Interviewer: The target is the CARDB domain-containing protein from Luteolibacter pohnpeiensis, possibly just one domain of it: MGALLWEVFLTDSKTADLTISLGNPTTLNGNTRIPVFLRNLGKKSAENIQIEVLAEPDQKSELTIDFIARGSKAEATAVFHGTIPRNAMSAQITGYQND

The starting antibody Fv, with its heavy chain (HC) and light chain (LC) each numbered sequentially, is: VH: EVQLVESGGGLVQPGRSLTLSCGASGFYFRLRPMHWVRQAPGKGLEWVSGINVKGTNTGYADSVKGRFIISRDNAKNSLYLHMRSLTAEDTALYYCAKTEPPSPDGGVRFDYWGQGTLVTVSS VL: QSVLTQPPSVSAAPGQKVAISCSGSTSNIGVFGVSWYQQFPGTAPKLLLYDNNQRASGIPDRFSGSKSGTSATLGITGLQTGDEAVYFCSTYDHKLGAVLFGGGTKLTVL

Folding the sequences together gives this model.
Amino acid sequence: MGALLWEVFLTDSKTADLTISLGNPTTLNGNTRIPVFLRNLGKKSAENIQIEVLAEPDQKSELTIDFIARGSKAEATAVFHGTIPRNAMSAQITGYQND
Amino acid sequence: EVQLVESGGGLVQPGRSLTLSCGASGFYFRLRPMHWVRQAPGKGLEWVSGINVKGTNTGYADSVKGRFIISRDNAKNSLYLHMRSLTAEDTALYYCAKTEPPSPDGGVRFDYWGQGTLVTVSS
Amino acid sequence: QSVLTQPPSVSAAPGQKVAISCSGSTSNIGVFGVSWYQQFPGTAPKLLLYDNNQRASGIPDRFSGSKSGTSATLGITGLQTGDEAVYFCSTYDHKLGAVLFGGGTKLTVL
Repeated sequence: MGALLWEVFLTDSKTADLTISLGNPTTLNGNTRIPVFLRNLGKKSAENIQIEVLAEPDQKSELTIDFIARGSKAEATAVFHGTIPRNAMSAQITGYQND
Repeated sequence: EVQLVESGGGLVQPGRSLTLSCGASGFYFRLRPMHWVRQAPGKGLEWVSGINVKGTNTGYADSVKGRFIISRDNAKNSLYLHMRSLTAEDTALYYCAKTEPPSPDGGVRFDYWGQGTLVTVSS
Repeated sequence: QSVLTQPPSVSAAPGQKVAISCSGSTSNIGVFGVSWYQQFPGTAPKLLLYDNNQRASGIPDRFSGSKSGTSATLGITGLQTGDEAVYFCSTYDHKLGAVLFGGGTKLTVL
């Protein structure tokens, strides 16, 4: 069983091996944008990948990536109100489906 | 000023149980995965366990799997390691460590460590 | 069980340079960034480098890192007696679902 990287998002994935990372935030027009990157290091595709990004204080963004083929990467972007530094944010995979 | 303070170590007989605690401050504890890393006397570093931000996912080194349970209480900014069925091979200084999210294609980094709490398993 | 491989010791004179190797596999160093830690006797490890070649805050540029294939290298130039310590590499292994450390390299500055 593969486990998720540093977040220890051990999503109990049996056949896909997904990792998640955060890019650098940018601020525009009073909002913060942060890219989220996923890699599938496993031997099966992953579908309907659910991602949760948290930001202090009390903000949450829920993202969905439809599909990541085996050995491939994907990106999504979360948007938060205000200027939020990277150290006040986190991301995790909360679920997905194998095929 | 990130601070991580471990406690709960001590001398314990083989086969017994012990719970370690780590109190955290100076960062958003609830937003960071946390880990235990141990170091036997005169030996190198060994990753023991890790836990995600919500406490819903955990990982364990093979040497402790089935015997140790990591948990966290985000309201108390606290990390725990419950250790069962201790053996002499578990004798070590146990560190609490926090991570930062990696960049794309990056890896795990433990940017802050506590000073450790010593567990000695001896008859 | 799996350990990243480091030489047990290296030494050089003040002002000189050393390289400390860290050897892994395609399931760890081959796909993930490497971090390096410095540990003085009686103290906790301190993050030195991460993501192969990024210095942690406050680390001077005489510490450098690189990765090639399944191996990583920590370079230290302008050696000082204060650099005497044990150096550990670390990375994630996605087949094991675990964080691995190297066995550590003791640096002696003669």

Designer: Every structure and binding outcome here is a computed prediction, not a measurement.

Interviewer: What does the first candidate, HC Pro104Glu in CDR-H3, do?

Designer: It is predicted to strengthen binding, and becomes the running best. Glutamate lies against target Phe37, just as proline does, while a salt bridge appears elsewhere, between HC Glu100 and target Arg86. Replacing the rigid proline may let the loop settle differently, and an acid plausibly suits a surface carrying target Arg39 and Lys73.

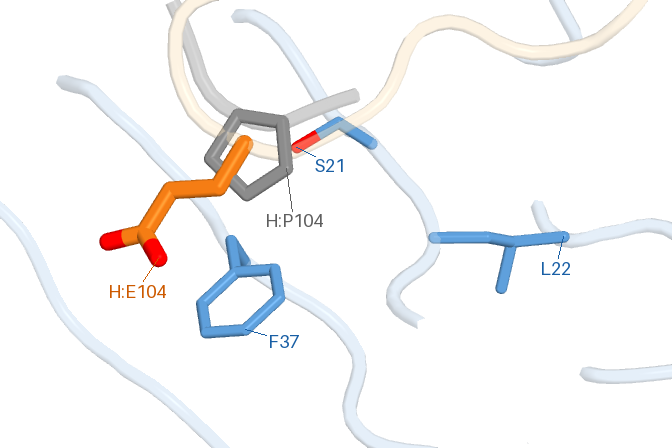
HC Pro104Glu near target Ser21, Leu22 and Phe37, with the old side chain gray, the new one orange and target residues blue. Dashes in these pictures mark polar contacts in a single prediction; the text follows the consensus of the predictions, so the two can differ.

Interviewer: How about HC Asn57Tyr, in CDR-H2?

Designer: Predicted affinity is essentially unchanged, so the running best stands. The asparagine only grazes target Trp6 and Leu10. Tyrosine rests against target Leu5 and the pose moves, but this added hydrophobic contact brings no evident benefit.

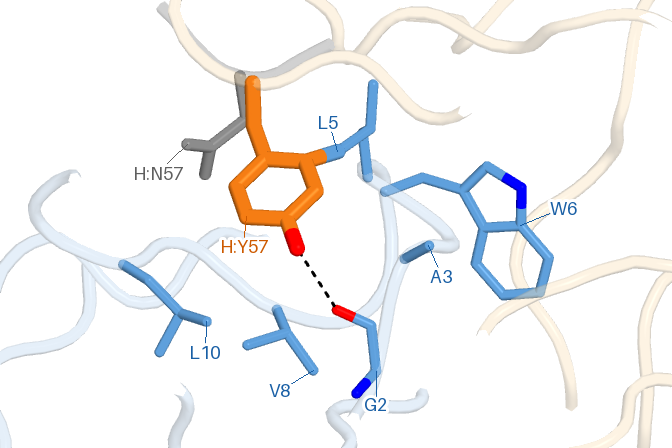
HC Asn57Tyr with target Leu5, Trp6, Val8 and Leu10.

Interviewer: What happens with HC Ser103Tyr, in CDR-H3?

Designer: This is expected to be a stronger binder, and it joins Glu104 in the running best. Serine merely brushes target Ser21, Leu22 and Arg86, whereas tyrosine hydrogen-bonds to target Asn24 and lies against Arg86. The pose adjusts and HC Glu100 loses its salt bridge to Arg86. The trade seems worthwhile, probably because tyrosine offers both a broad ring for the arginine and a polar group with enough reach for the asparagine.

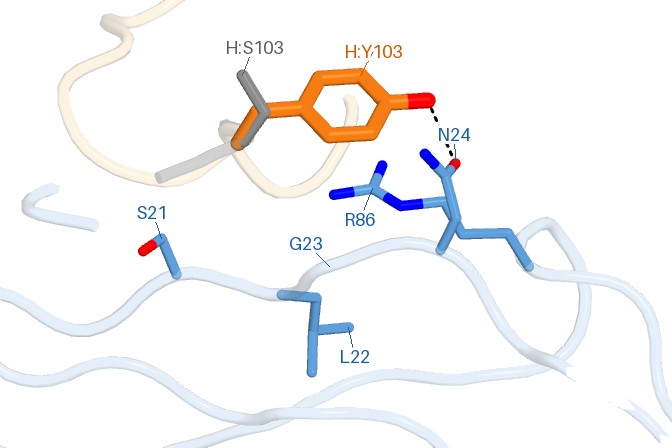
HC Ser103Tyr with target Ser21, Leu22, Asn24 and Arg86.

Interviewer: And HC Pro101Gly, in the same loop?

Designer: Predicted affinity decreases sharply, so proline stays. It sits against target Leu22 and hydrogen-bonds through its backbone to target Arg86, while glycine holds no stable contact. As the binder shifts, HC Pro102 loses its backbone bond to Leu22, HC Tyr103 its bond to Asn24, and HC Leu31 its contact with target Met89. A new hydrogen bond from HC Arg30 to the backbone of target Pro57 does not compensate. I infer that proline's stiffness holds its neighbours in position.

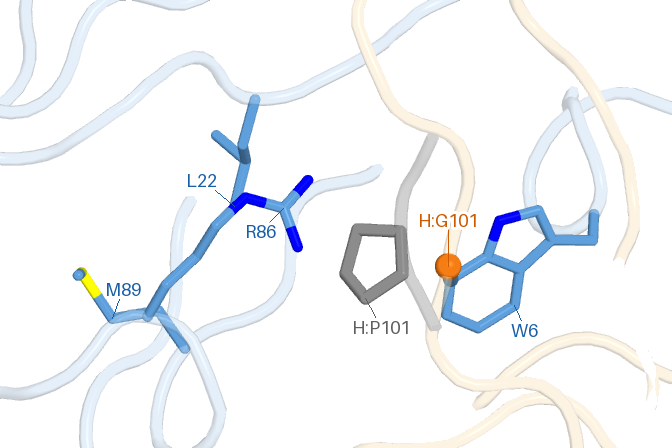
HC Pro101Gly with target Trp6, Leu22, Arg86 and Met89.

Interviewer: What about HC Gly59Ser in CDR-H2 together with HC Tyr103Asp?

Designer: The pair is inferior by the score, and neither is kept. Glycine just skims target Phe9, and serine finds no lasting partner. Aspartate gives up tyrosine's bond to Asn24 and its packing against Arg86, touching both only lightly, although the HC Glu100 salt bridge returns. An acid near an arginine sounds attractive, but this one forms no salt bridge. Losing the ring is the likelier cause, though the two substitutions are not separated.

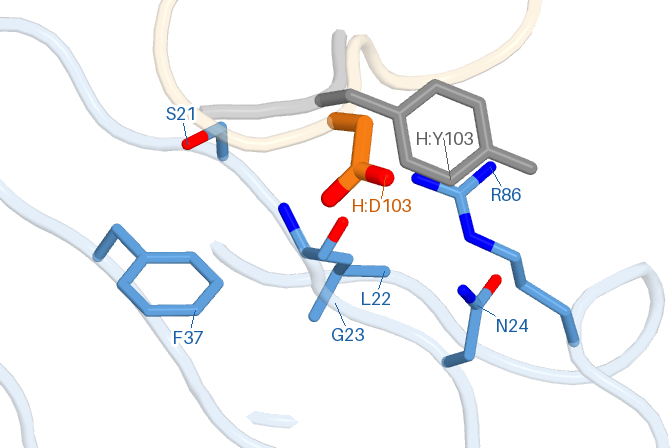
HC Tyr103Asp with target Ser21, Leu22, Asn24 and Arg86.

Interviewer: How do HC Asn57Val and HC Glu104Ala fare together?

Designer: They are predicted to weaken binding greatly, and both are dropped. Position 57 trades contact with target Val8 for Phe9. Alanine at 104 makes a backbone hydrogen bond to target Ser21 but no longer covers Phe37, which both proline and glutamate do. That loss may matter, and so may putting a branched valine into CDR-H2; this candidate cannot apportion the blame.

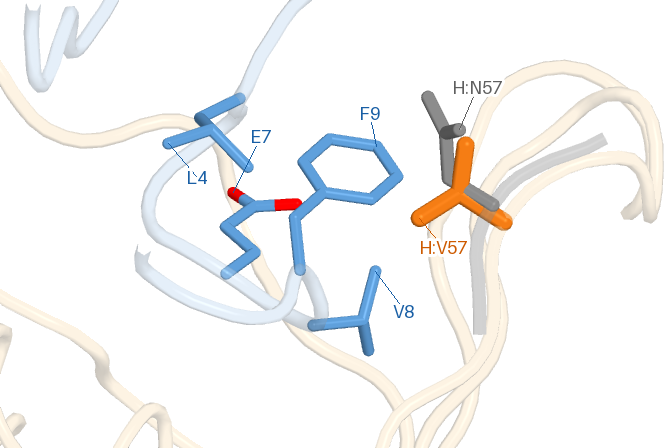
HC Asn57Val with target Leu4, Glu7, Val8 and Phe9.

Interviewer: What does HC Lys54Tyr do in CDR-H2?

Designer: By the model, it is about as likely to bind as the running best, which keeps its lysine. Lysine forms a salt bridge with target Glu52 and leans on target Gln92. Tyrosine hydrogen-bonds to Glu52, retains Gln92 and adds target Leu54, while HC Val53 also settles against Gln92. Extra packing seems to balance the lost charge pair.

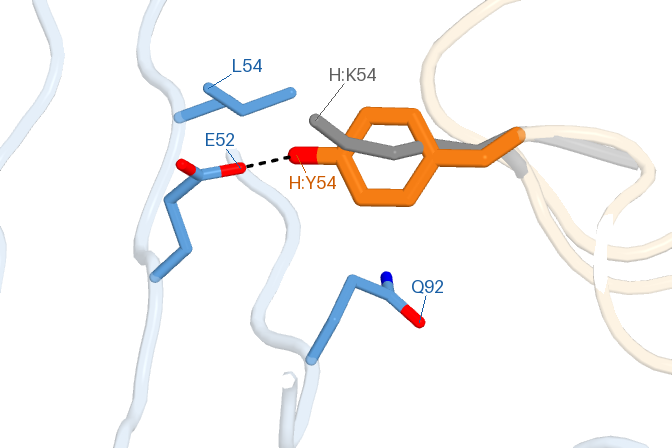
HC Lys54Tyr with target Glu52, Leu54 and Gln92.

Interviewer: And LC Tyr92Ile, in CDR-L3?

Designer: That is expected to be a weaker binder, so tyrosine remains. Its ring sits against target Trp6, whereas isoleucine meets target Phe9. HC Tyr103 gains packing against Asn24 and HC Glu104 a salt bridge to target Lys73, yet these do not rescue it. The aromatic ring may suit this spot better, though the contacts alone do not settle why.

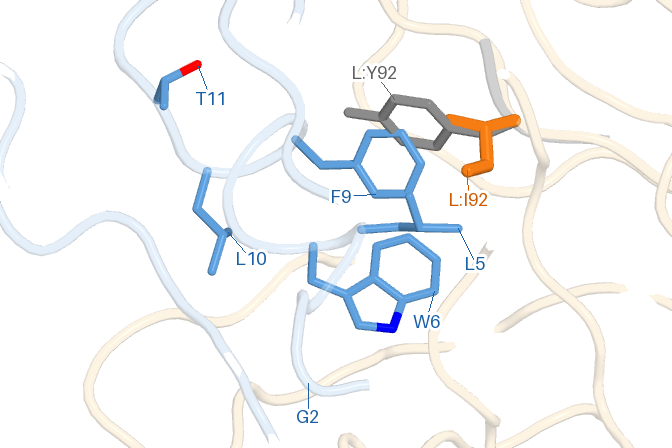
LC Tyr92Ile with target Leu5, Trp6 and Phe9.

Interviewer: What comes of HC Leu31Phe in CDR-H1 with HC Arg109Gly in CDR-H3?

Designer: This candidate is much less likely to bind, by the model, and is set aside. Leucine nestles among target Leu54, Glu56, Ala88, Met89 and Ser90. Phenylalanine keeps the first two and adds Ala55 but loses the rest. Glycine removes a positive charge close to target Arg86, which might be expected to help, and makes no steady contact itself.

The pose changes, and HC Arg30 bonds to the backbone of target Pro57. Meanwhile HC Arg32 loses its bond to the Arg86 backbone, HC Tyr103 its bond to Asn24, and HC Asp105 its salt bridge to Lys73. The ring may be too bulky, or glycine may loosen CDR-H3, or both.

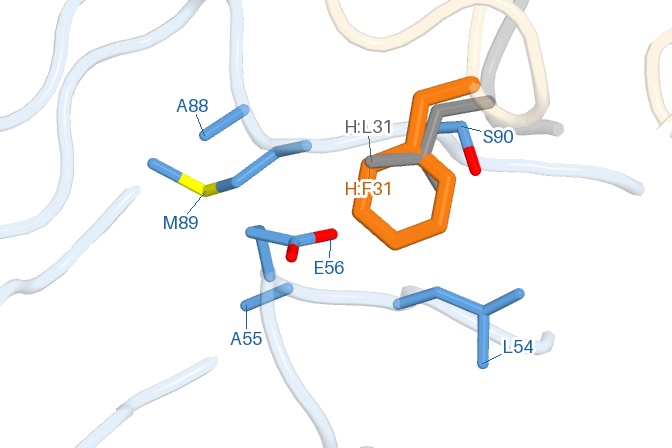
HC Leu31Phe with target Leu54, Ala55, Glu56, Ala88, Met89 and Ser90.

Interviewer: How does LC Phe32Ser, in CDR-L1, turn out?

Designer: There is a large decrease in predicted affinity, so phenylalanine is retained. It covers target Thr19 and Leu41, and the small, polar serine holds on to neither. The pose shifts, and added packing between HC Tyr103 and Asn24 does not make up for it. The ring looks like a hydrophobic anchor for the light chain.

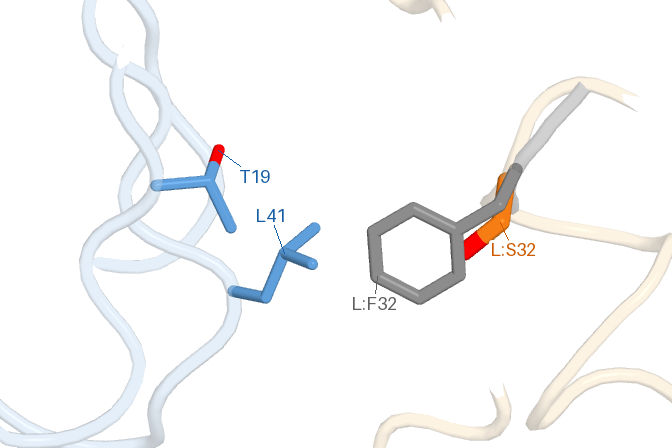
LC Phe32Ser with target Thr19 and Leu41.

Interviewer: What about HC Arg30Met in CDR-H1 plus HC Pro102His in CDR-H3?

Designer: The pair is far inferior by the score and is not carried forward. In the running best, Arg30 forms a salt bridge with target Glu56, while Pro102 touches target Ser21 and makes backbone hydrogen bonds to Leu22 and Arg86. With both replaced, the model cannot place the binder reliably, so I cannot describe new contacts or single out either substitution.

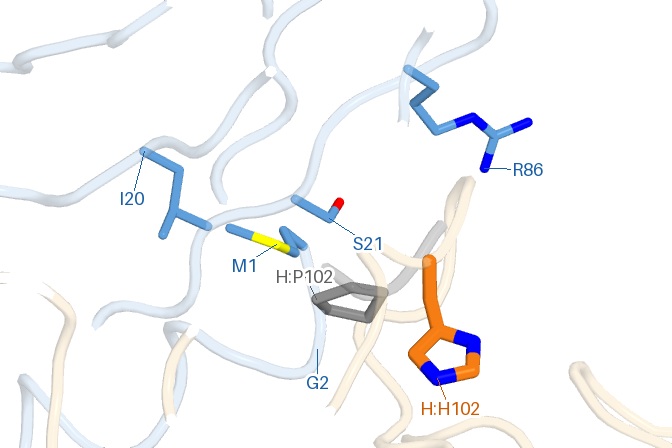
HC Pro102His with target Ile20, Ser21 and Arg86.

Interviewer: And HC Arg30Asn alone?

Designer: Predicted affinity holds about level, and the running best keeps arginine. The salt bridge to target Glu56 becomes a hydrogen bond, so a neutral polar partner apparently suffices. That casts some suspicion on Pro102His in the previous candidate, but methionine could not supply this hydrogen bond, so the question stays open.

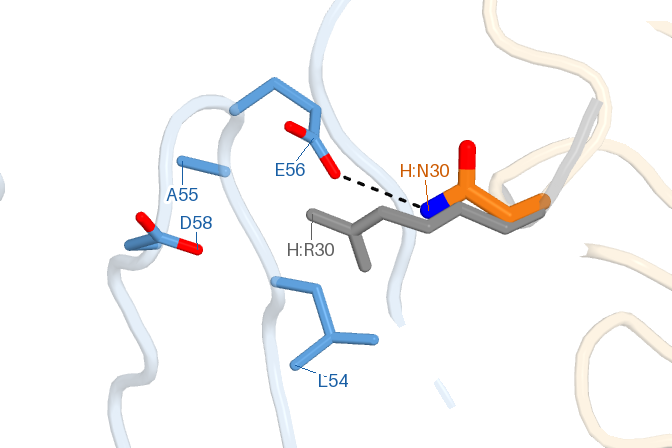
HC Arg30Asn with target Leu54, Ala55, Glu56 and Asp58.

Interviewer: What does HC Gly59Tyr do?

Designer: It is predicted neither to strengthen nor to weaken binding appreciably, so glycine stays. In place of a faint touch on target Phe9, tyrosine reaches target Met1, with a shift in pose. As at HC 57, a ring against the target's possibly mobile N-terminal stretch seems to add little.

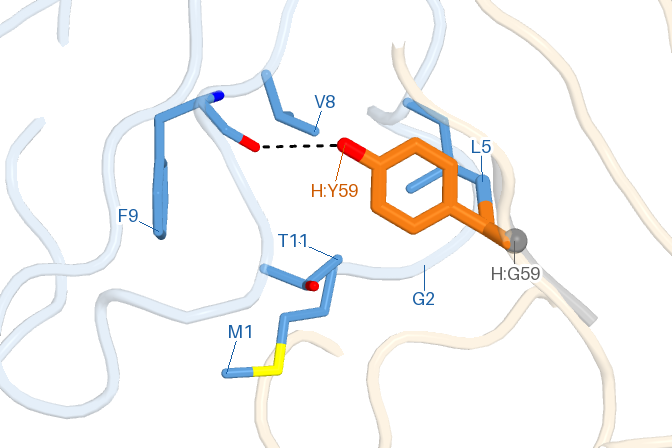
HC Gly59Tyr with target Met1, Leu5 and Phe9.

Interviewer: How about HC Tyr103Gly?

Designer: This is expected to be a much weaker binder, and tyrosine is kept. Glycine makes a backbone hydrogen bond to target Ser21 but surrenders the contacts with Asn24 and Arg86. The pose moves, and although HC Glu100 pairs with Arg86 again, HC Asp105 loses its salt bridges to both target Arg39 and Lys73. Beyond the missing ring, added flexibility probably unsettles the loop.

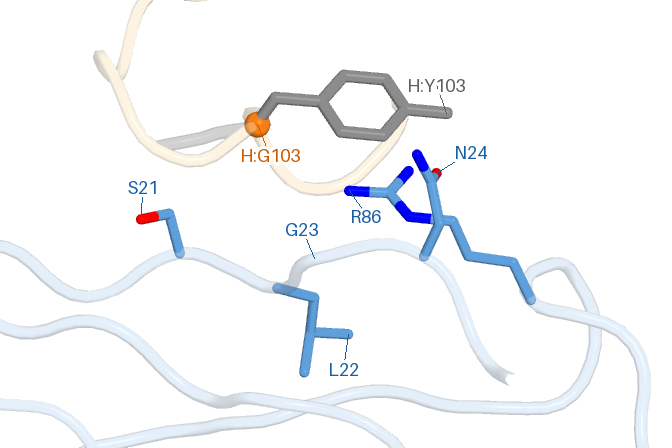
HC Tyr103Gly with target Ser21, Leu22, Asn24 and Arg86.

Interviewer: And HC Val53Ile in CDR-H2 with HC Val108Ile in CDR-H3?

Designer: Predicted affinity increases, and both enter the running best. Valine at 53 hardly reaches target Ser90 and Gln92, whereas isoleucine sits firmly against Gln92. Position 108 contacts target Trp6 before and after. Each substitution adds one carbon while keeping the branched shape, which may fill space more snugly, but neither can take the credit alone.

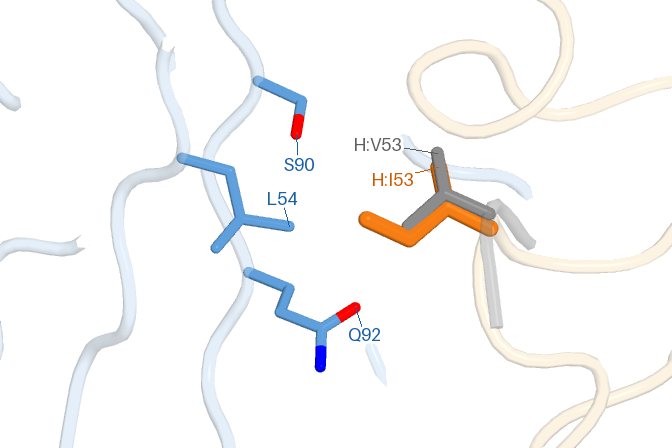
HC Val53Ile with target Leu54, Ser90 and Gln92.

Interviewer: Which design is best overall?

Designer: That one, carrying HC Val53Ile, Ser103Tyr, Pro104Glu and Val108Ile. It is expected to be a far stronger binder than the start, and its interface is modelled with confidence. Its sequence is: VH: EVQLVESGGGLVQPGRSLTLSCGASGFYFRLRPMHWVRQAPGKGLEWVSGINIKGTNTGYADSVKGRFIISRDNAKNSLYLHMRSLTAEDTALYYCAKTEPPYEDGGIRFDYWGQGTLVTVSS VL: QSVLTQPPSVSAAPGQKVAISCSGSTSNIGVFGVSWYQQFPGTAPKLLLYDNNQRASGIPDRFSGSKSGTSATLGITGLQTGDEAVYFCSTYDHKLGAVLFGGGTKLTVL

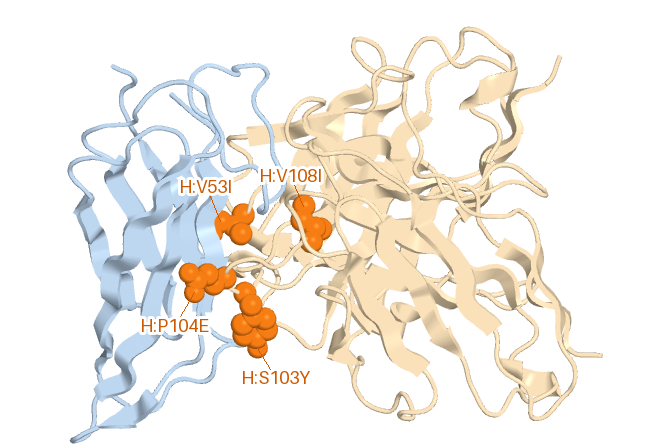
The whole final complex, with the target pale blue, the binder pale orange and side chains that differ from the start as orange spheres.

Interviewer: So what does this target want from a binder?

Designer: The predictions favor a firmly shaped CDR-H3 against target Leu22 and Arg86, with prolines at HC 101 and probably 102, and tyrosine at 103 spanning Asn24 and Arg86. They favor glutamate at HC 104 against Phe37, and the best design keeps HC Asp105 paired with Arg39 and Lys73.

Around that loop, they favor aromatic rings at LC 32, over target Thr19 and Leu41, and at LC 92, along with the isoleucine pair at HC 53 and 108, against Gln92 and Trp6. HC Leu31 and Arg32 seem worth preserving along the target stretch from Arg86 to Ser90. HC 30 and 54 face target glutamates and accept either a positive charge or the neutral hydrogen-bond donors tried.

The predictions argue against glycine at HC 101 or 103, against shrinking the anchoring rings and, less certainly, against more bulk at HC 31. Adding rings at HC 57 or 59 to reach the target's N-terminus brings no predicted gain.